The target is a bacterial 3-hydroxybutyryl-CoA dehydratase, or possibly one domain of it: MAPADALASNLANLSSKTGAEVHLSDWLTITQEMVDDFARATRDLQWIHVDAKRAAAESPYKGTIAHGYFTLSLYPYLRGLVDASKPLFPGVKNIINYGINKLRFPNAVPVGSRIRARCRLLAVAEVKNSIELTEEYTVEIDGQSRPACVAECVMRLYF

The starting design is a 65-residue minibinder: DDEQDRELDRILAAGDVKALIAFLKNVGKLTDKQMLKAARFLRKQGKSSTLVKYFRRLRERQRAS

Predicted starting complex, target first:
Amino acid sequence: MAPADALASNLANLSSKTGAEVHLSDWLTITQEMVDDFARATRDLQWIHVDAKRAAAESPYKGTIAHGYFTLSLYPYLRGLVDASKPLFPGVKNIINYGINKLRFPNAVPVGSRIRARCRLLAVAEVKNSIELTEEYTVEIDGQSRPACVAECVMRLYF
Amino acid sequence: DDEQDRELDRILAAGDVKALIAFLKNVGKLTDKQMLKAARFLRKQGKSSTLVKYFRRLRERQRAS
Repeated sequence: MAPADALASNLANLSSKTGAEVHLSDWLTITQEMVDDFARATRDLQWIHVDAKRAAAESPYKGTIAHGYFTLSLYPYLRGLVDASKPLFPGVKNIINYGINKLRFPNAVPVGSRIRARCRLLAVAEVKNSIELTEEYTVEIDGQSRPACVAECVMRLYF
Repeated sequence: DDEQDRELDRILAAGDVKALIAFLKNVGKLTDKQMLKAARFLRKQGKSSTLVKYFRRLRERQRAS
């Protein structure tokens, strides 16, 4: 498919899905190893995330919790953007995380919890020779009513 | 619907943006092929914002039923 036709097809299809829920991920169990890795990579080694003994004794959560930013950072994975076996946008060459309009972390994620992402398409636009998508990214915690993360994530699709 | 397809093709052949907008306002459903034809035309005319607007409205009409 020619790049211009791939863009046109995706633009039409995505425009027609504006306002709809476009994705619901599988559940992901959040492990201490994941949180420790993120803490090391970001240099955020605060005890509430990595010190299981102290967190069990002193944290209001009675154990360690994931970083709020970790739940945001999972967006490309949970949204299915990194799985080459299940392409989401026929003919796309690059998917770029462009920005975040709004972000809140209403609820902490205890290590051991299962989370999943629910994504709703908010807006679609053609910007230069790309498609810009804005999605509401909601991270749900199994067994809890308040989400771990709510964000308006902006990505650009290049063909 | 062959009649809808013929009307769309006639509008596109004439290059008539106003007629296409009127067509999109009144159509209940479009096939994927019809959507691509209309999208290709509107992008070629520099009317991507028009494309986004009316394809979103098509979806909203379907949901409002």

The site centers on the target's N-terminal helix, from Ala4 to Lys17. It extends to Thr18 and Ala20 in the following loop, to a strand carrying Val124 to Glu126, and to Asn129. All structures and outcomes here are computed predictions, and none comes from an assay.

The binder presents its third and fourth helices. Met35, Leu36, Ala39, Leu51, Val52 and Phe55 cover a largely nonpolar patch around target Ala8, Leu11 and Ala12. At the margins, binder Arg40 pairs with target Asp5, Arg43 and Ser48 engage target Glu126, and Arg56 and Arg59 reach target Thr18 and Ser16, respectively. Each variant is compared with the reference, the best design so far, which is initially the starting design.

## Variant 1: positions 35 and 55

M35S with F55N is predicted to be very harmful. In the reference, both binder residues rest against target Ala12, whereas the variant has no reliable bound pose. An alanine methyl group offers no hydrogen bond, so two short polar side chains are probably poor substitutes for its nonpolar cover.

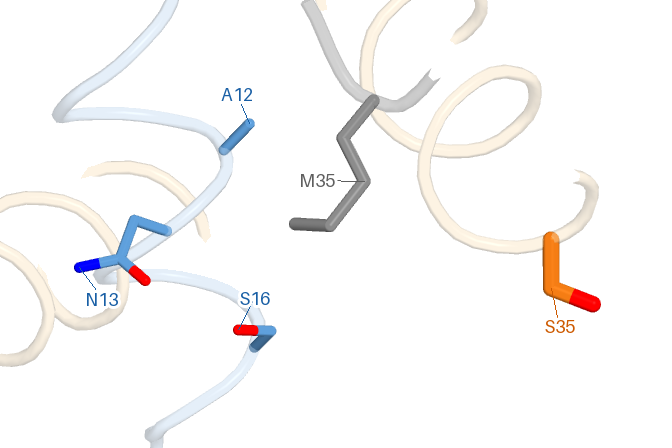
M35S overlaid on the reference pose near target Ala12, Asn13 and Ser16, with the old side chain gray, the new one orange and target residues blue. Only one of the repeated predictions is pictured each time, with dashes for its possible hydrogen bonds; some don't hold up in repeat predictions, and the text doesn't count them.

## Variant 2: positions 39 and 55

Predicted affinity is much lower with A39M and F55H. Binder Ala39 lies against target Ala8, where methionine may not fit, and histidine puts a more polar ring beside target Ala12. Either could explain why the complex no longer models convincingly.

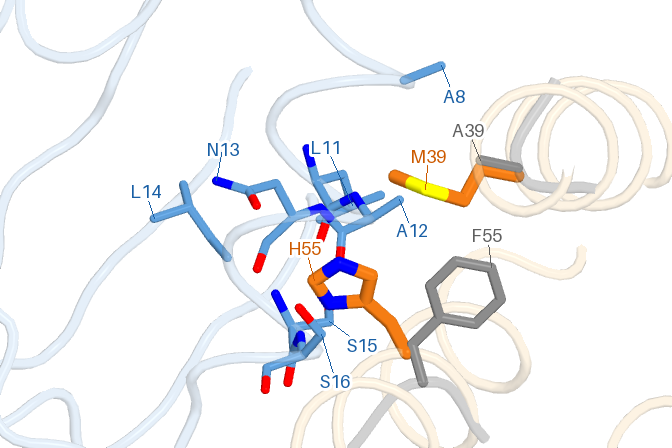
F55H and A39M overlaid on the reference pose near target Ala8, Leu11 and Ala12.

## Variant 3: positions 56 and 59

R56V and R59E together are expected to hurt badly. Binder Arg56 touches target Thr18, and Arg59 donates a hydrogen bond to the backbone of target Ser16. Valine has far less reach, and glutamate cannot donate that bond. With the pose now uncertain, neither explanation can be checked.

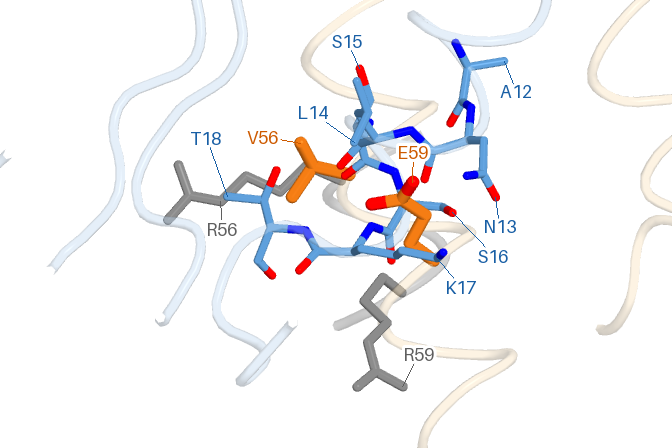
R59E and R56V overlaid on the reference pose near target Ser16, Lys17 and Thr18.

## Variant 4: positions 36 and 51

Combining L36G with L51M is predicted to be strongly harmful, and no dependable pose emerges. Binder Leu36 covers target Ala8 and Ser9, while Leu51 meets target Leu11 and Ala12. Glycine may loosen the third helix, and flexible methionine may fill the space less snugly.

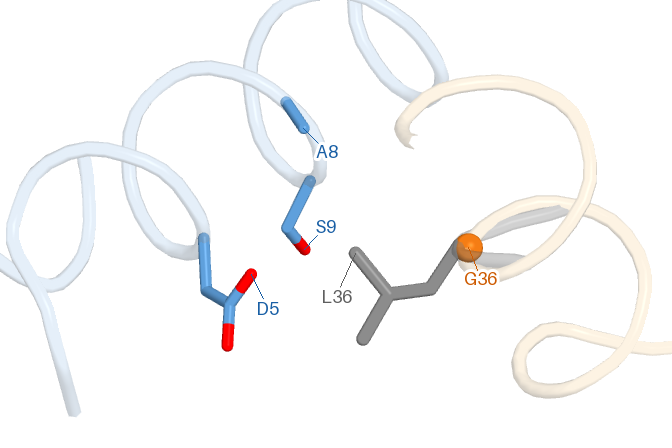
L36G overlaid on the reference pose near target Asp5, Ala8 and Ser9.

## Variant 5: positions 51 and 55

With L51F and F55H, predicted affinity falls sharply. Both substitutions alter the fourth helix where it covers target Ala12, one adding bulk and the other polarity. The binder cannot be placed with confidence, perhaps because this surface needs a close nonpolar fit.

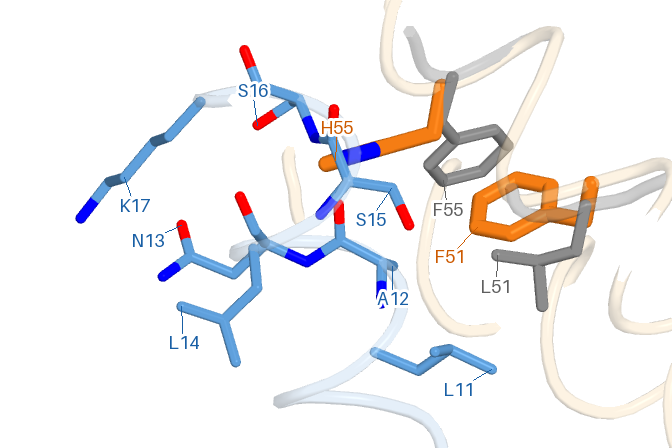
L51F and F55H overlaid on the reference pose near target Leu11, Ala12 and Ser15.

## Variant 6: positions 43 and 48

The pair R43F and S48K is expected to hurt severely. Binder Arg43 lies along target Leu7, Ala8 and Leu11 and forms a salt bridge with Glu126, to which binder Ser48 also hydrogen-bonds. Lysine could in principle supply the lost charge, but no credible pose results.

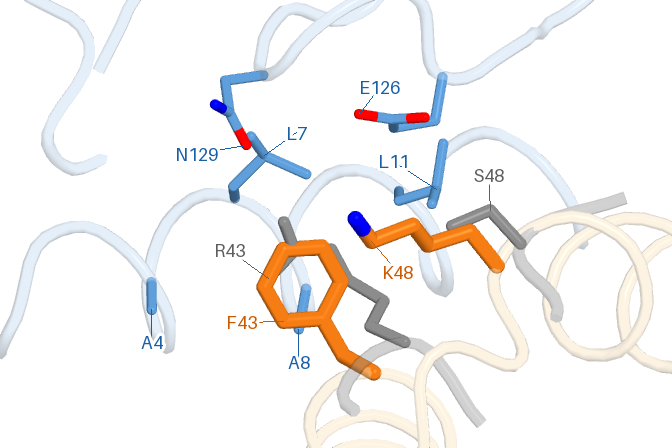
R43F and S48K near target Leu7, Ala8, Leu11 and Glu126.

## Variant 7: positions 43 and 56

R43A with R56P gives far lower predicted affinity and an unresolved binding mode. Alanine lacks both the reach and the charge that binder Arg43 offers target Glu126. Proline, replacing the arginine beside target Thr18, has no backbone NH and may distort the fourth helix.

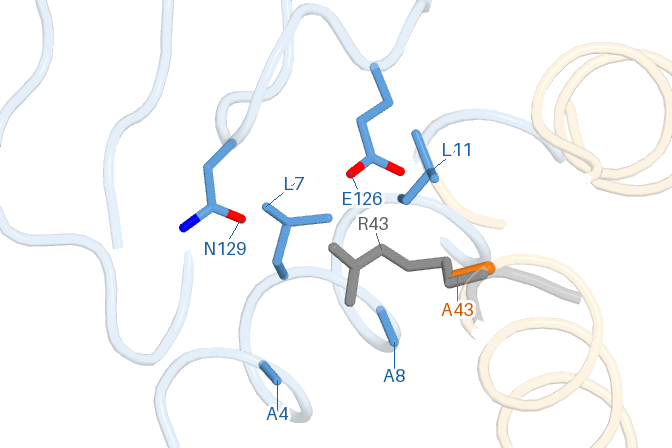
R43A overlaid on the reference pose near target Leu7, Leu11 and Glu126.

## Variant 8: positions 43 and 59

R43W and R59E are jointly predicted to be very harmful. Tryptophan offers ample nonpolar surface but cannot form a salt bridge with target Glu126, and glutamate gives up the bond to target Ser16. The modelled placement is unreliable, so the contacts cannot apportion the loss.

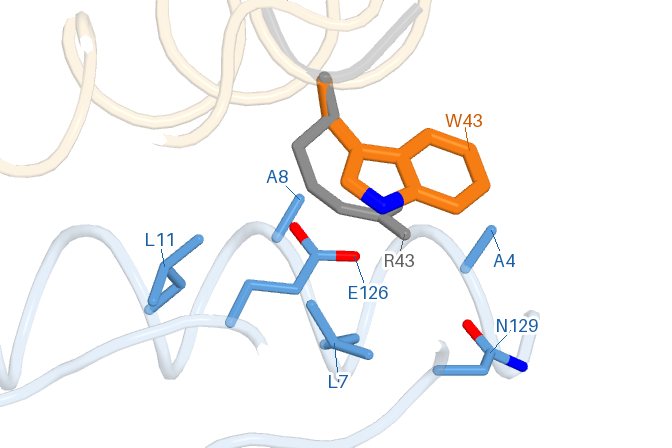
R43W overlaid on the reference pose near target Ala8, Leu11 and Glu126.

## Variant 9: positions 51 and 63

Predicted affinity is much lower for L51F with R63E, which yields no trustworthy pose. Binder Arg63 has no persistent target contact in the reference, so suspicion falls on crowding by phenylalanine at target Leu11 and Ala12. The charge reversal could still contribute.

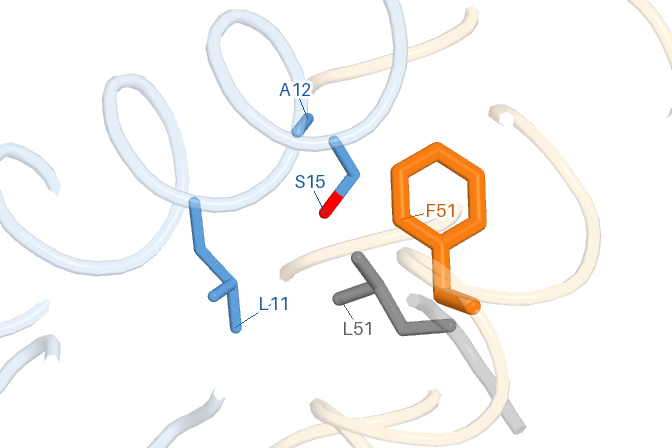
L51F overlaid on the reference pose near target Leu11, Ala12 and Ser15.

## Variant 10: positions 40 and 51

Introducing R40Y and L51V is expected to hurt greatly. A bulky ring replaces the binder's salt bridge to target Asp5, and valine, one carbon smaller than leucine, may leave a gap at target Leu11 and Ala12. No well-defined complex is available to distinguish these effects.

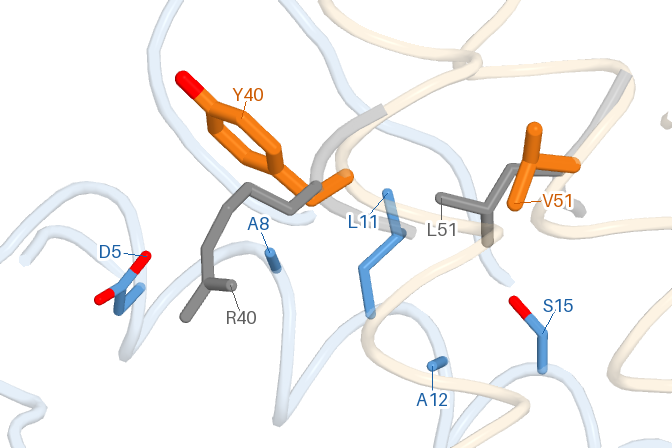
R40Y and L51V overlaid on the reference pose near target Asp5, Leu11 and Ala12.

## Variant 11: positions 40 and 43

R40Y with R43L is predicted to be highly harmful. The third helix loses both its salt bridges, to target Asp5 and Glu126, and the binder finds no convincing position. Added hydrophobic surface does not appear to compensate in this combination.

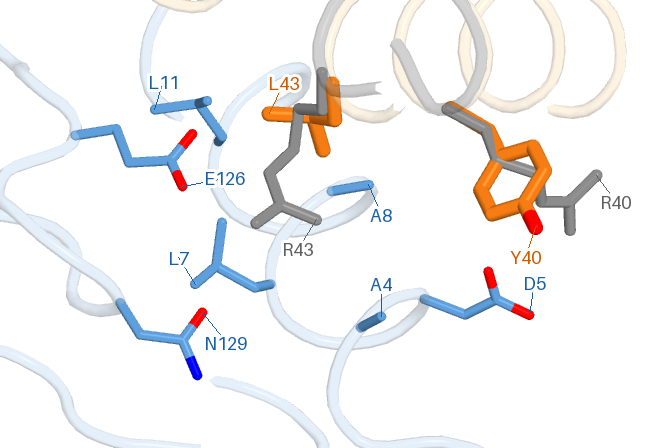
R43L and R40Y overlaid on the reference pose near target Asp5, Leu7 and Glu126.

## Variant 12: positions 40 and 51

For R40E and L51V, predicted affinity is far lower and the pose doubtful. Glutamate would face the like charge of target Asp5, plausibly turning attraction into repulsion. Valine at target Leu11 and Ala12, shared with variant 10, is an equally possible cause.

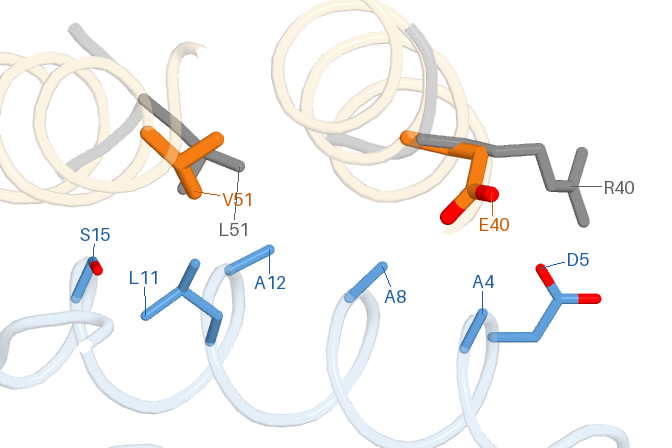
L51V and R40E overlaid on the reference pose near target Asp5, Leu11 and Ala12.

## Variant 13: positions 43 and 59

R43Y together with R59I is expected to hurt considerably, leaving no secure pose. Tyrosine brings no positive charge to target Glu126, and isoleucine's side chain cannot hydrogen-bond to target Ser16. Every replacement of binder Arg43 has fared poorly, though always alongside another substitution.

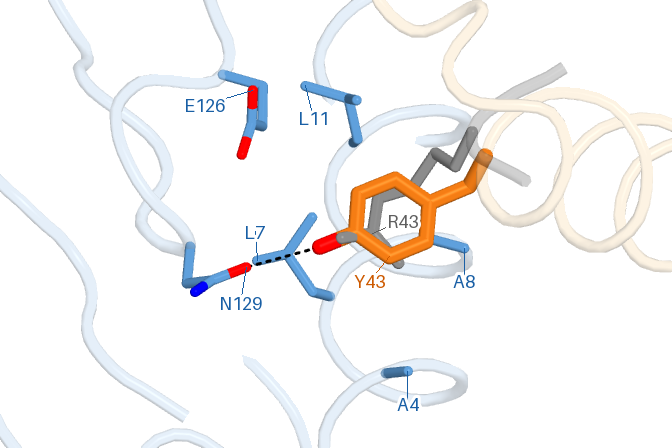
R43Y near target Leu7, Leu11, Glu126 and Asn129.

## Variant 14: positions 40 and 59

R40I with R59G is predicted to be very helpful, and this variant becomes the reference. Binder Ile40 gives up the salt bridge and only grazes target Asp5 and Ala8, while Gly59 hardly reaches target Ser16. Binder Arg63, however, now hydrogen-bonds to the backbone of target Ser16 and Thr18 and rests on Ala20.

Arg63 lies one helical turn beyond position 59, so glycine may clear a path that arginine, glutamate and isoleucine obstruct. Neither substitution is tested alone, but the original bonds at these two positions are evidently dispensable in the model.

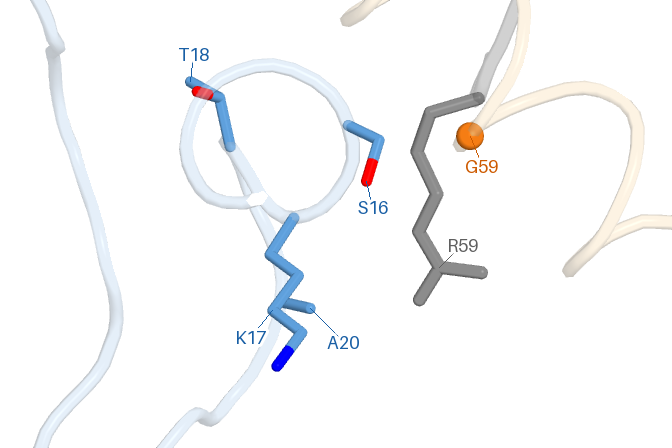
R59G near target Ser16, Lys17, Thr18 and Ala20.

## Variant 15: positions 36 and 51

Predicted affinity is higher with L36S and L51I, and both are carried into the new reference. Binder Ser36 exchanges leucine's contacts with target Asp5, Ala8 and Ser9 for a hydrogen bond to Ser9, which a glycine could not make through a side chain. Binder Ile40 settles against target Asp5.

Binder Ile51 still covers target Leu11 and Ala12. It preserves leucine's volume and branched character, which may distinguish it from methionine, phenylalanine and valine, although those were tried in an earlier background.

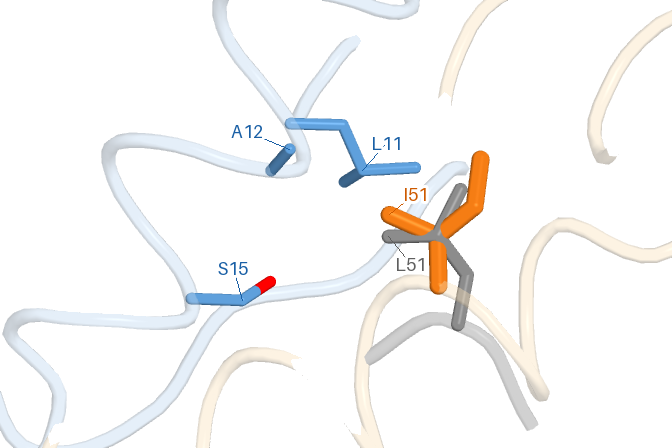
L51I near target Leu11, Ala12 and Ser15.

## Variant 16: positions 48 and 63

S48A and R63F are expected to hurt, so the reference stands. Binder Ala48 still touches target Glu126 but has no hydroxyl to bond with it. Phe63 merely brushes target Ser16, losing both backbone hydrogen bonds and the Ala20 contact. The lost polar interactions at both margins probably explain the decline.

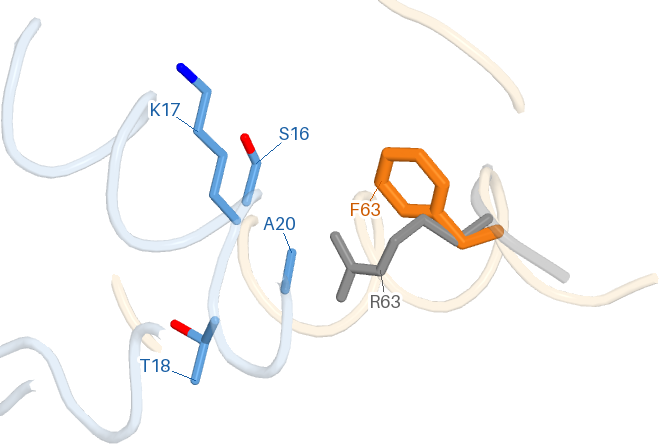
R63F near target Ser16, Thr18 and Ala20.

## Variant 17: positions 55 and 63

The combination of F55L and R63E is predicted to be harmful and is not retained. Binder Leu55 keeps target Ala12 and adds Ser15, but binder Met35 loses its contact with Ala12. Glu63 makes no lasting target contact, as expected of a carboxylate that cannot donate hydrogen bonds to backbone carbonyls.

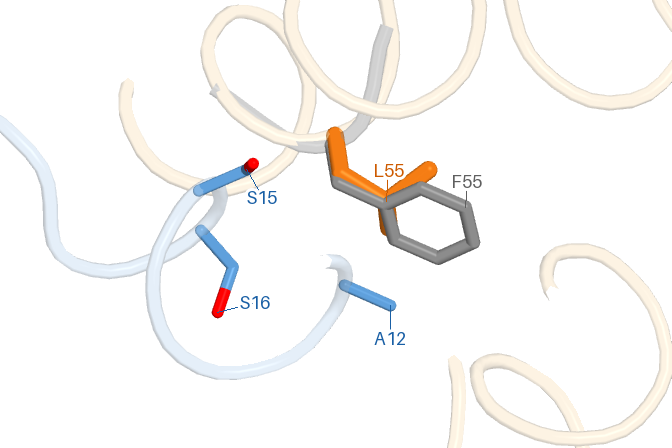
F55L near target Ala12, Ser15 and Ser16.

## Variant 18: positions 52 and 55

V52L with F55A lowers predicted affinity greatly. Binder Leu52 keeps target Leu11 and gains Val124, while Ala55 touches target Ala12, Ser15 and Ser16. Binder Ser36 presses closer to target Ser9, and Ser48 loses its packing against target Glu126. These contacts do not readily explain so large a drop, but alanine presumably buries much less surface than phenylalanine.

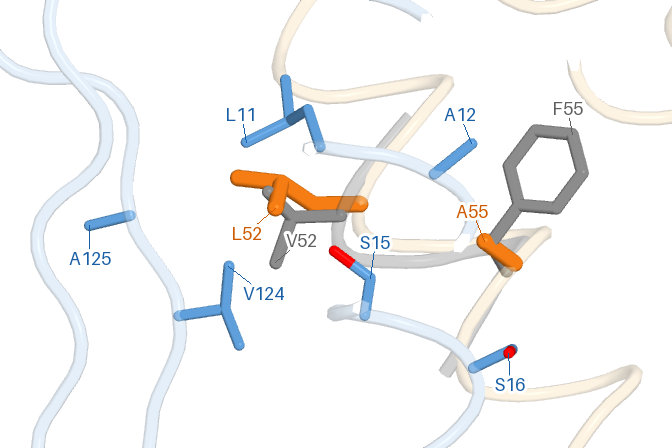
V52L and F55A near target Leu11, Ala12, Ser15, Ser16 and Val124.

## The resulting design

The best design is variant 15, carrying L36S, R40I, L51I and R59G: DDEQDRELDRILAAGDVKALIAFLKNVGKLTDKQMSKAAIFLRKQGKSSTIVKYFRRLGERQRAS

Its predicted affinity is far higher than that of the starting design, and its interface is modelled with confidence.

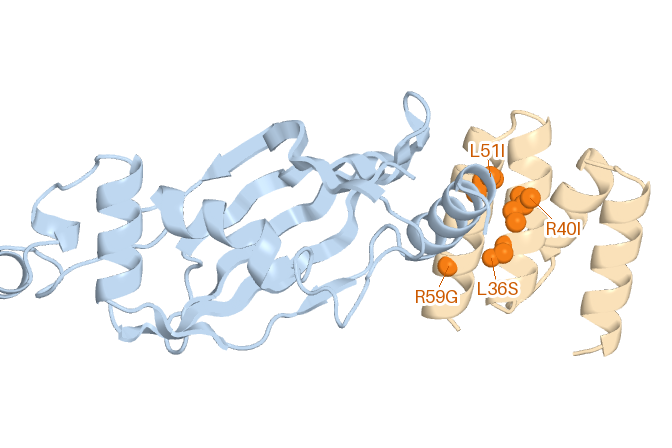
The whole final complex, with the target pale blue, the binder pale orange and side chains that differ from the start as orange spheres.

The predictions favor a closely fitted nonpolar center over target Ala8, Leu11 and Ala12. The binder supplies it with Met35, a small Ala39, a branched Ile51, Val52 and an aromatic Phe55. Variants with smaller or more polar residues at 55 all fare worse, as do those with methionine, phenylalanine or valine at 51.

Around that center, the predictions favor hydrogen-bond donors. Binder Arg43 lies along target Leu7 and Ala8, pairs with Glu126 and, in the final design, also bonds to Asn129. Binder Ser48 supports target Glu126, and Ser36 bonds to target Ser9. At the far end, binder Arg56 rests on target Thr18, while Arg63 binds the backbone of target Ser16 and Thr18, apparently given room by Gly59. Target Asp5 needs no salt bridge and accepts an isoleucine at binder position 40.

Changes to avoid include removing the charge at binder position 43, placing glutamate at 40, 59 or 63, and putting proline in the fourth helix. Because every substitution is tested in a pair, these predicted preferences are firmer as a pattern than at any single position.